User: What surface of the HTH-type transcriptional regulator TtuA does this 85-residue minibinder cover?

Target: MDRIVAAKVLLKTVERGSASAAAEELGMSRAMASRYIAAMEDWSGTRLLHRTTRQLSLTSAGERVLDMCREIVRVADAVREVASHAETPHGLLRVTAPAILAEAQLIPLLADFADVYPRIKVDLQISDRTIDLVQDRIDLAIRIANRLDPSLIAKRLGQCSSLLYASPRYLEQYGIPSGPEDLGSHRCLTYTHLGGTEWSLRNFESQIVTSVEGTFQTNDAVALRRAALSGLGIAMLPRFAADQEVRTGNLVVVLPAWQPATLGIHALYVSRKHLPMAARVLIDFLATRLPDL

Starting binder: RRYPPGRYRVRLRFFVRHRRGADLDRIRRDLRFARATALFYIRYGILKGGGDDDIRRLLLIIDEAVRAGNPDVEVVGIDLTITPL

Structure prediction before any mutation:
């Protein structure tokens, strides 16, 4: 049994008040967390937790061992920190991302990131198009997609869902569609990269694909959102890009029982071995924050 | 009942039950989102002379959408009042 992991399990179990909660947070089974706690008791030669069914509590020996477990984890983390002092994350990091994600989520997070890693300079290239990361000297691409370039390494950062939206003015003028079959008689704003002119929609029972038409198409989701806000038609947009406009009444969800496919949000890069530390810390930073979208 | 064309004050509240450990901030955001959507459709229907049956159908659709997006949440009640201005 890994004794550093066992120390972490004990600490988290006490912090969360249960082995089950600690196991969930640490990404292991409750049975495995219990085995690590038992391993700590075996290593220390004494019982560390009271065996009750009501409340988690430490024995006197458990309190002393817990203090030592804090030191074990601190020193283990310090080994990585000492090794990284000569390689403190720094330098220019070239990132590409879609405009809609950058505007709504990424740039505010990069402001927080800059406070944590002030020696990292970020060059953010806004693009929804496919990019050759090597030729364009891009360290990291952030993409919203379910189909990814198989030649790249992908780290999942989260996911986003989409809905259909239109302004109240558009709906007052053209009516509210009752089902996806009505979209053919509406002005649908098409986006070159996501679904194009065929929209796949799912409700509780079924999935359909319907052809849509309109007089406006764009390759940029920020422009698509502005077009919907301006009353040009019905747009498929990520919820993170449109939620506030719905809450303020500037957009309305159309066909609320019907949802487009959920899309993954990924960090893409060429090589795990040659990934700059600056990129690694950004990926980890974003992975903690973006799933809350 | 049908509502004559006119202006109405509409108040809508959702009452929910959720699992322990559910993401309460996400649930609150989704409920505000659902409420805004429902209010628009209710007011639109009233302006076009809709009735209680149309409103009930809409509320069922919104309830289904909330549950689909939040599997740990159950809508246990909806409070709707419609008052002429």
């Amino acid at each position: 049994m890994d004794r550093i992991v066992a120390a972490k399990v004990l600490l988290k179990t006490v912090e969360r008040g249960s082995a089950s909660a600690a196991a969930e947070e640490l990404g292991m089974s409750r049975a495995m967390a219990s085995r690590y706690i038992a391993a700590m008791e075996d290593w220390s030669g004494t019982r560390l937790l009271h065996r009750t069914t009501r409340q988690l509590s430490l024995t006197s020996a458990g309190e002393r061992v817990l203090d030592m477990c804090r030191e074990i984890v601190r020193v283990a983390d310090a080994v990585r920190e000492v090794a990284s002092h000569a390689e403190t994350p720094h330098g220019l990091l070239r990132v590409t991302a879609p405009a809609i994600l950058a505007e709504a989520q990424l740039i505010p997070l990069l402001a927080d990131f800059a406070d944590v890693y002030p020696r990292i300079k970020v060059d953010l290239q806004i693009s929804d198009r496919t990019i050759d990361l090597v030729q364009d000297r891009i360290d990291l691409a952030i993409r919203i997609a379910n189909r990814l370039d198989p030649s790249l390494i992908a780290k999942r950062l989260g996911q986003c869902s989409s809905l259909l939206y239109a302004s109240p003015r558009y709906l007052e003028q053209y009516g509210i569609p009752s089902g996806p079959e009505d979209l053919g008689s509406h002005r649908c704003l098409t986006y070159t990269h996501l679904g194009g002119t065929e929209w796949s929609l799912r409700n509780f029972e079924s999935q359909i694909v319907t052809s849509v038409e309109g007089t406006f198409q764009t390759n940029d989701a920020v422009a698509l959102r502005r077009a919907a806000l301006s009353g040009l038609g019905i747009a498929m947009l990520p919820r993170f890009a449109a939620d506030q406009e719905v809450r303020t009444g500037n957009l309305v969800v159309v066909l609320p029982a019907w949802q487009p496919a959920t899309l993954g949000i990924h960090a893409l890069y060429v090589s795990r071995k040659h990934l700059p530390m600056a990129a690694r810390v950004l990926i980890d930073f974003l992975a903690t924050r973006l799933p809350d979208l | 009942r049908r509502y004559p064309p006119g202006r109405y004050r509409v108040r809508l509240r959702f009452f929910v039950r959720h699992r322990r450990g559910a993401d309460l901030d996400r649930i609150r955001r989704d409920l505000r989102f659902a409420r805004a959507t429902a209010l628009f459709y209710i007011r639109y229907g009233i302006l076009k002379g809709g009735g209680d049956d149309d409103i009930r159908r809409l509320l069922l659709i919104i309830d289904e959408a909330v549950r689909a997006g939040n599997p740990d949440v159950e809508v246990v009640g909806i409070d709707l009042t419609i008052t002429p201005l």

Expert: It covers a largely hydrophobic patch, including TtuA's Ile176, Val246, Val252 and Val253, bordered by the charged Arg239, Asp243 and Arg247. The binder's first helix lies across this patch, while its second reaches the target's Phe204 and Pro256. All structures and binding outcomes here are predicted rather than measured.

User: The binder's Tyr41, on the first helix, touches target Ile176 and Val252 and hydrogen-bonds to the Val253 backbone. Is Tyr41Phe a help, a hindrance, or neither?

Expert: A predicted hindrance. The variant cannot be placed reliably on TtuA. Phenylalanine lacks only the hydroxyl, suggesting that this design depends on the hydrogen bond.

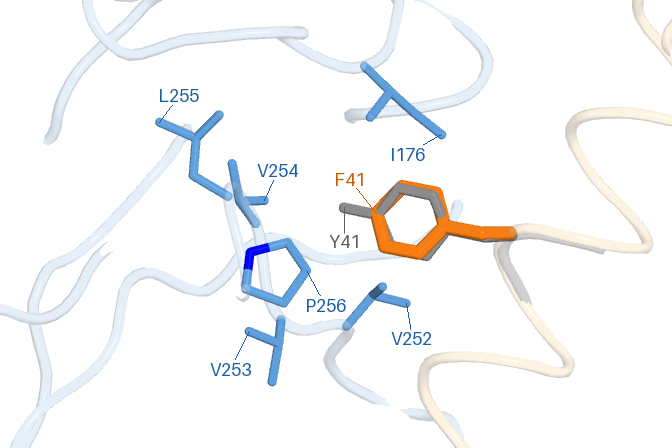
Tyr41Phe is overlaid on the earlier pose, with the old side chain gray, the new one orange, and target residues including Ile176 and Val253 blue. In every panel, a dashed line is a polar contact in that particular model; the description keeps to bonds found in a majority of the models.

User: Where does Tyr41Asn, replacing the same tyrosine, land relative to the current lead?

Expert: Below it in the predictions, with no trustworthy binding arrangement. Asparagine can hydrogen-bond, but is probably too short to reach the same backbone.

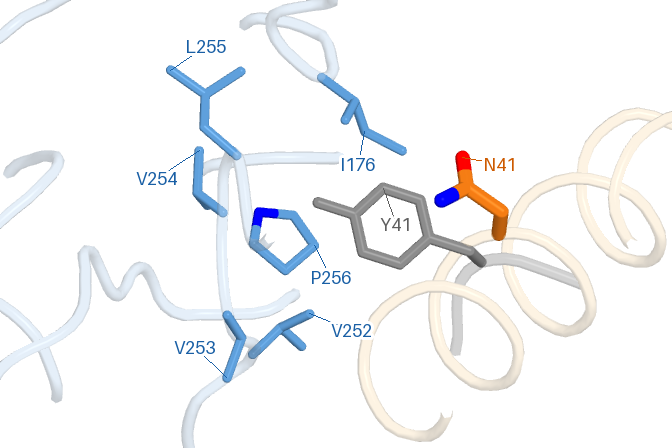
Tyr41Asn is shown beside target Ile176, Val252 and Val253.

User: The binder's Thr37, also on the first helix, grazes target Val246 and Val253. Does Thr37Tyr gain or lose affinity?

Expert: It is predicted to lose affinity. No convincing complex emerges, perhaps because a large ring cannot fit where threonine sits.

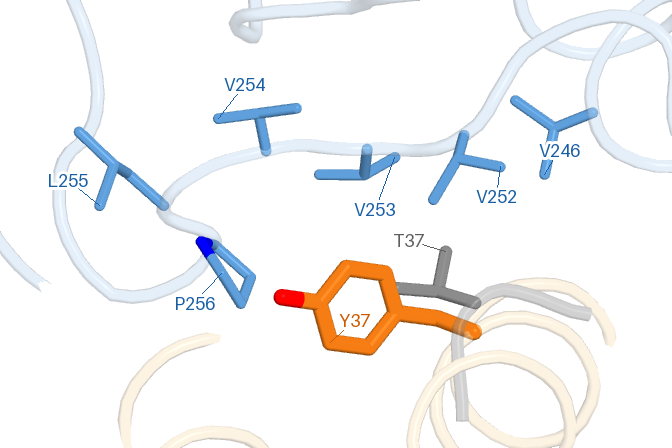
Thr37Tyr appears with target Val246 and Val253.

User: If we introduced Tyr41Trp, replacing the tyrosine bonded to target Val253, should we expect improvement?

Expert: No, expect a decline. The binder's placement becomes uncertain; the bulkier indole probably cannot reproduce tyrosine's hydrogen-bond geometry.

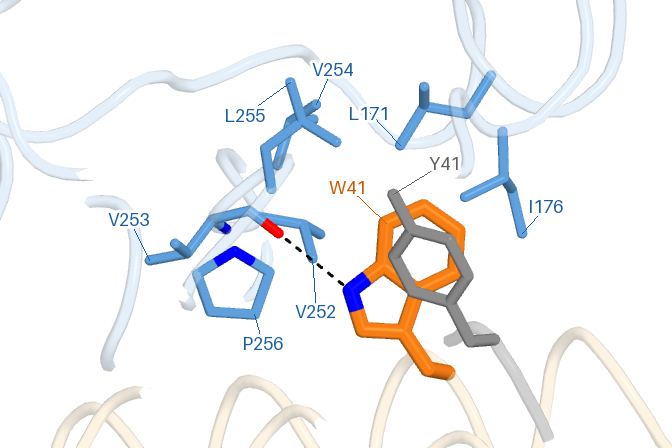
Tyr41Trp is shown with target Leu171, Ile176 and Val253.

User: The binder's Phe40, on the first helix, rests against target Pro168, Leu171, Ile176 and Val252. Is Phe40Leu a gain, a loss, or neutral?

Expert: A computed loss, without a dependable pose. Leucine is hydrophobic too, so this site may need the ring's breadth and reach.

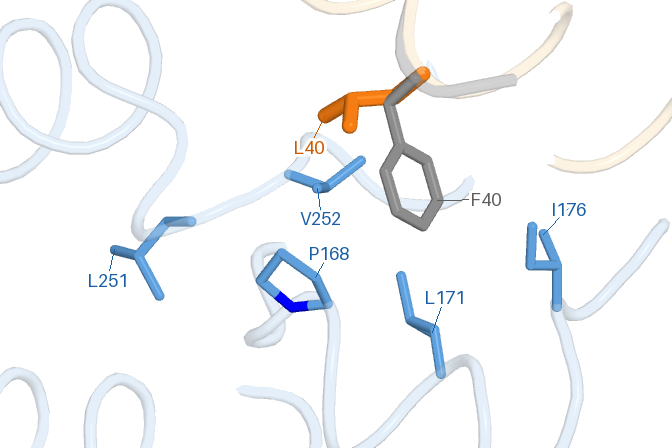
Phe40Leu is overlaid on the earlier pose near target Pro168, Leu171 and Val252.

User: On that helix, Phe33 contacts target Leu163, Tyr165, Arg239, Asp243, Val246 and Val253. What is your verdict on Phe33Asp?

Expert: Neither help nor hindrance is predicted, so the starting design remains the current lead. Aspartate forms a salt bridge with target Arg239 and still touches Val246. Binder Thr37 gains packing against target Val253, while binder Ile61 loses it against target Ala257. The salt bridge and reduced bulk may offset the lost ring contacts.

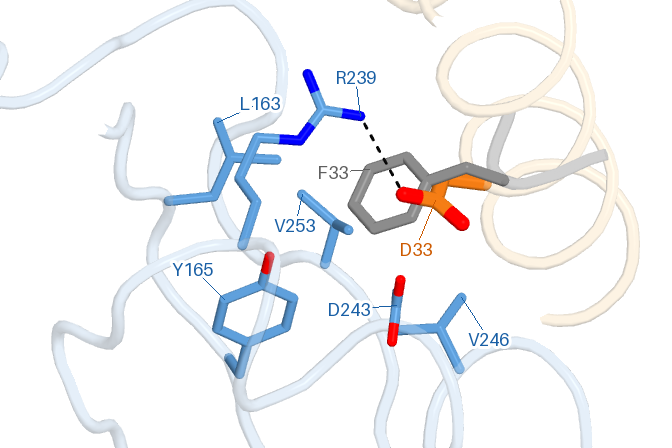
Phe33Asp appears with target Arg239, Asp243 and Val246.

User: Back at the tyrosine beside target Ile176 and Val252, where does Tyr41Arg land?

Expert: Below the current lead in predicted binding, with no well-defined placement. A flexible, charged side chain probably suits those hydrophobic neighbors poorly.

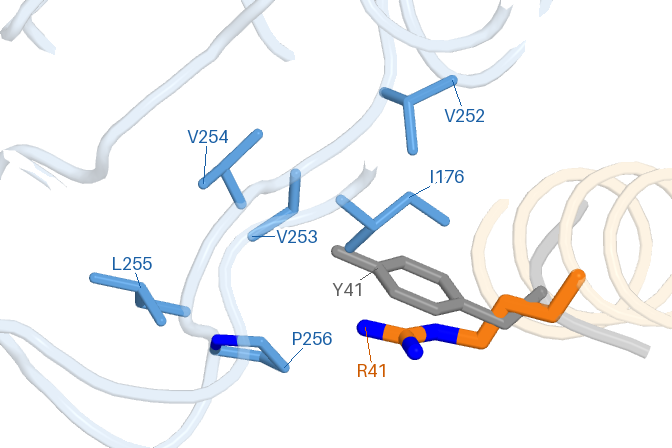
Tyr41Arg is shown beside target Ile176 and Val252.

User: Phe40Lys replaces the ring lying against target Pro168 and Leu171. Does affinity rise or fall?

Expert: Predicted affinity falls, and the bound arrangement is uncertain. Lysine likely sacrifices the ring's packing while bringing charge into a nonpolar site.

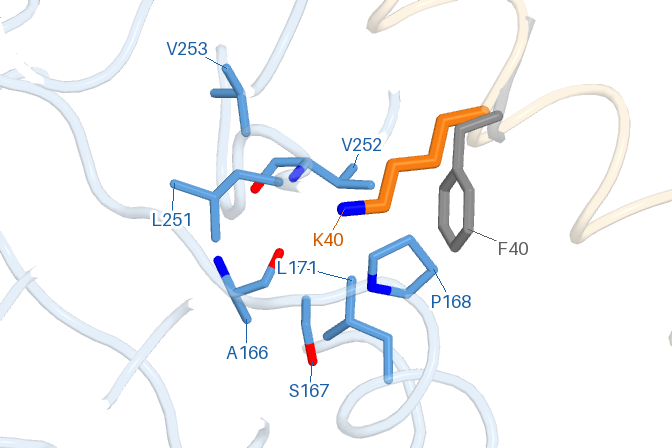
Phe40Lys is overlaid on the earlier pose near target Pro168, Leu171 and Val252.

User: Should we expect improvement from Phe33Val, which removes the ring touching target Leu163, Tyr165 and their neighbors?

Expert: Yes, a large improvement is expected, and this variant becomes the current lead. Valine nestles against target Asp243, Val246 and Arg247. Binder Thr37 and Tyr41 gain packing against target Val253 and Pro256, respectively. A compact hydrophobic residue may let the helix seat better, without aspartate's cost of shedding water. That apparently outweighs binder Asp30 approaching the like-charged target Asp243, and binder Ile61 easing off target Ala257.

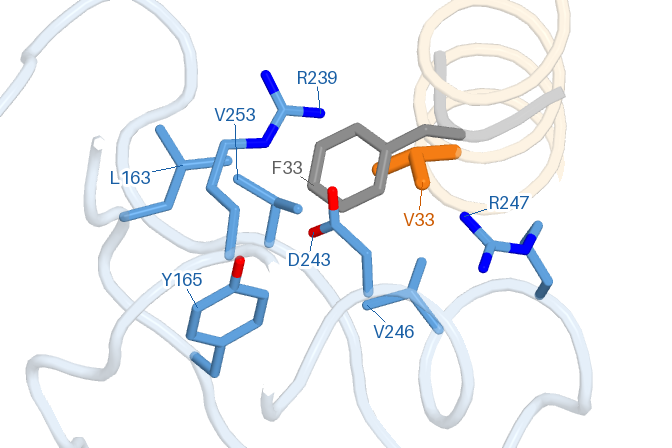
Phe33Val appears with target Asp243, Val246 and Arg247.

User: Binder Tyr41 now touches target Ile176, Val252 and Pro256 and keeps its hydrogen bond. How would you label Tyr41Val?

Expert: A large predicted loss. Valine reaches only target Ile176, and this design probably cannot spare the missing packing and hydrogen bond.

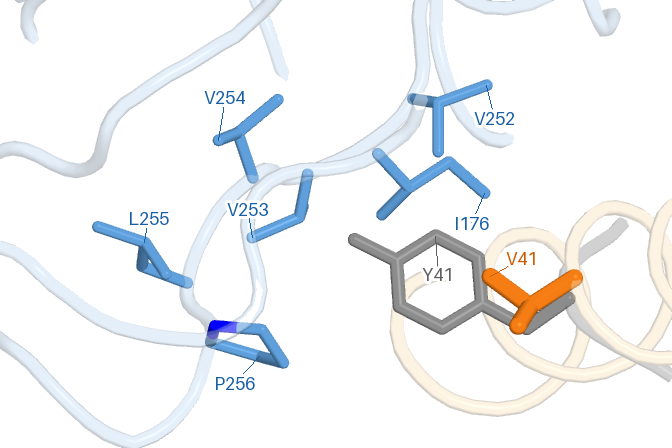
Tyr41Val is shown with target Ile176, Val253 and Pro256.

User: On the second helix, binder Ile61 only brushes target Pro256 and Ala257. Does Ile61Glu help or hinder?

Expert: It hinders predicted binding. Glutamate just skims target Ala257, and packing disappears between binder Phe40 and target Ile176, and between binder Arg67 and target Phe204. The local contacts explain little, though the distant losses suggest that the binder shifts.

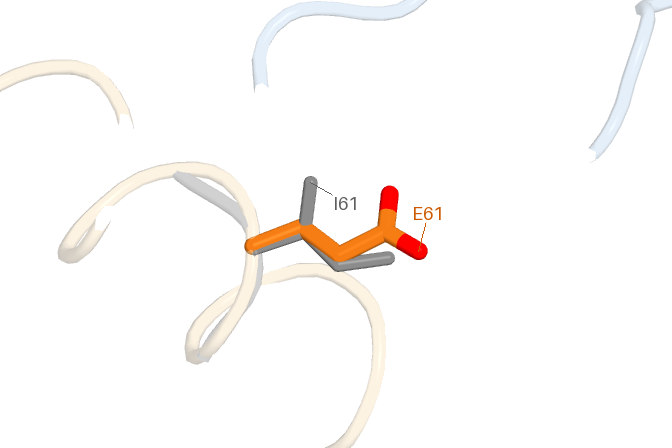
Ile61Glu is shown with the old binder overlaid on the new pose and no target residue near enough to draw.

User: Binder Gly69, also on the second helix, makes glancing contact with target Gln259. Where does Gly69Trp land?

Expert: Above the current lead in the predictions, so this mutation is carried forward alongside Phe33Val. Tryptophan lies against target Leu163, Arg239, Val253 and Pro256 and hydrogen-bonds to the Pro256 backbone, although binder Ile62 loses its contact with that proline. The indole likely fills space that glycine leaves empty, including surface that binder Phe33 covers in the starting design.

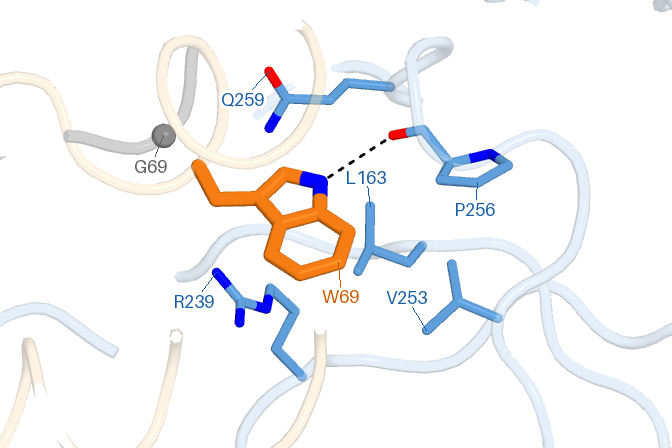
Gly69Trp appears with target Leu163, Arg239, Val253 and Pro256.

User: In this design, binder Tyr41 touches target Ile176 and Val252 and bonds to the Val253 backbone. Does Tyr41Leu gain or lose affinity?

Expert: Neither; predicted affinity is about the same, and the current lead keeps tyrosine. Leucine contacts only target Ile176. Binder Trp69 may provide enough anchoring to make tyrosine's hydrogen bond dispensable, though this step does not isolate that effect.

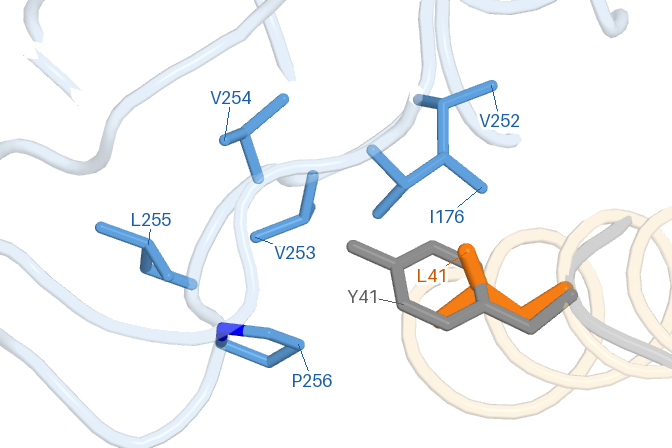
Tyr41Leu is shown beside target Ile176, Val252 and Val253.

User: Binder Tyr44, on the first helix, leans on target Glu172 and Ile176. Should Tyr44Thr improve binding?

Expert: No, expect no meaningful change, so the current lead stands. Threonine scarcely reaches target Glu172, suggesting that the ring's contacts contribute little here.

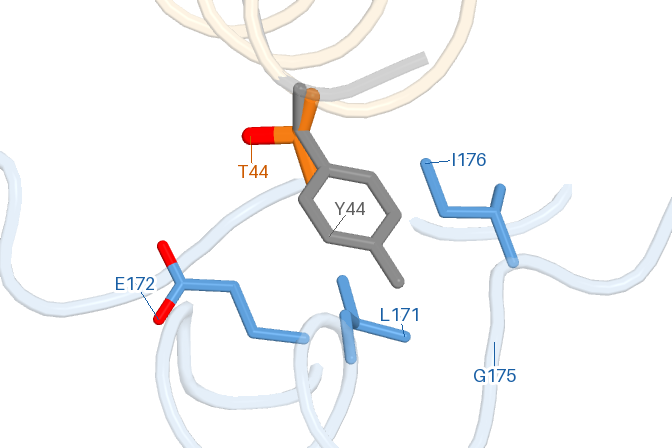
Tyr44Thr appears with target Glu172 and Ile176.

User: Tyr41Ile replaces the tyrosine contacting target Ile176, Val252 and Val253. Gain, loss, or neutral?

Expert: Neutral in the predictions, and it is not carried forward. Isoleucine touches only target Ile176, just as valine does. Their different outcomes may reflect support from binder Trp69, isoleucine's extra carbon, or both.

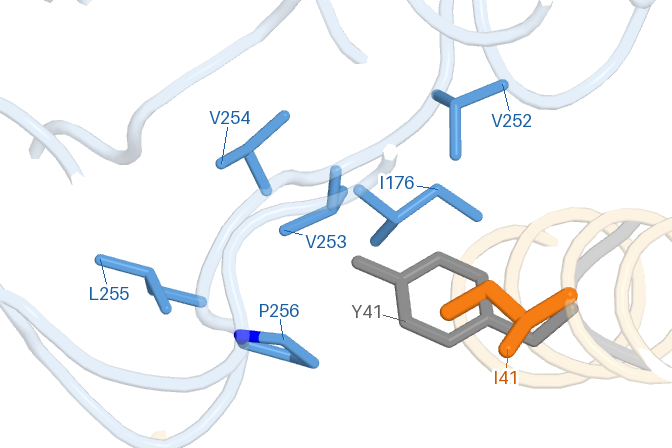
Tyr41Ile is shown beside target Ile176, Val252 and Val253.

User: Which design ranks best overall?

Expert: The one carrying Phe33Val and Gly69Trp. It is predicted to bind far better than the starting design, and its interface is modelled with confidence.

Final binder: RRYPPGRYRVRLRFFVRHRRGADLDRIRRDLRVARATALFYIRYGILKGGGDDDIRRLLLIIDEAVRAWNPDVEVVGIDLTITPL

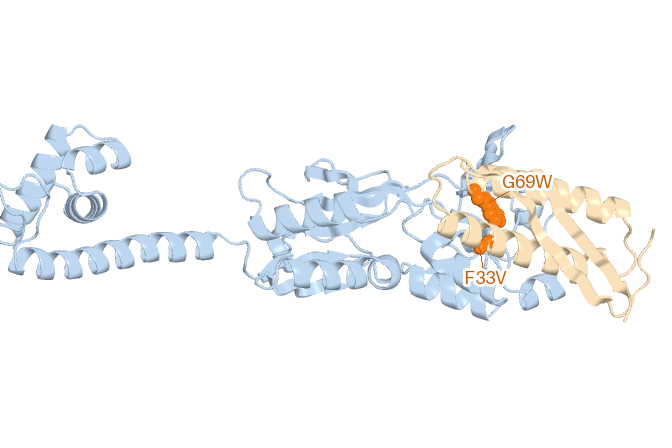
The final complex shows TtuA in pale blue and the binder in pale orange, with binder Val33 and Trp69 as orange spheres.

User: What does TtuA want from a binder?

Expert: The predictions favor well-fitted hydrophobic packing from both helices, supported by hydrogen bonds to the target's backbone. On the binder, that means a compact valine at 33 against target Val246, phenylalanine at 40 against target Pro168 and Leu171, and tryptophan at 69 reaching target Leu163 and Pro256. Tyrosine is the best-supported choice at binder position 41, although leucine and isoleucine do about as well with Trp69 present. In that setting, position 44 also tolerates threonine.

They disfavor a bulky tyrosine at binder position 37, leucine or lysine at 40, and glutamate at 61. At 41, they argue against phenylalanine, asparagine, tryptophan, arginine and valine, at least in binders lacking Trp69.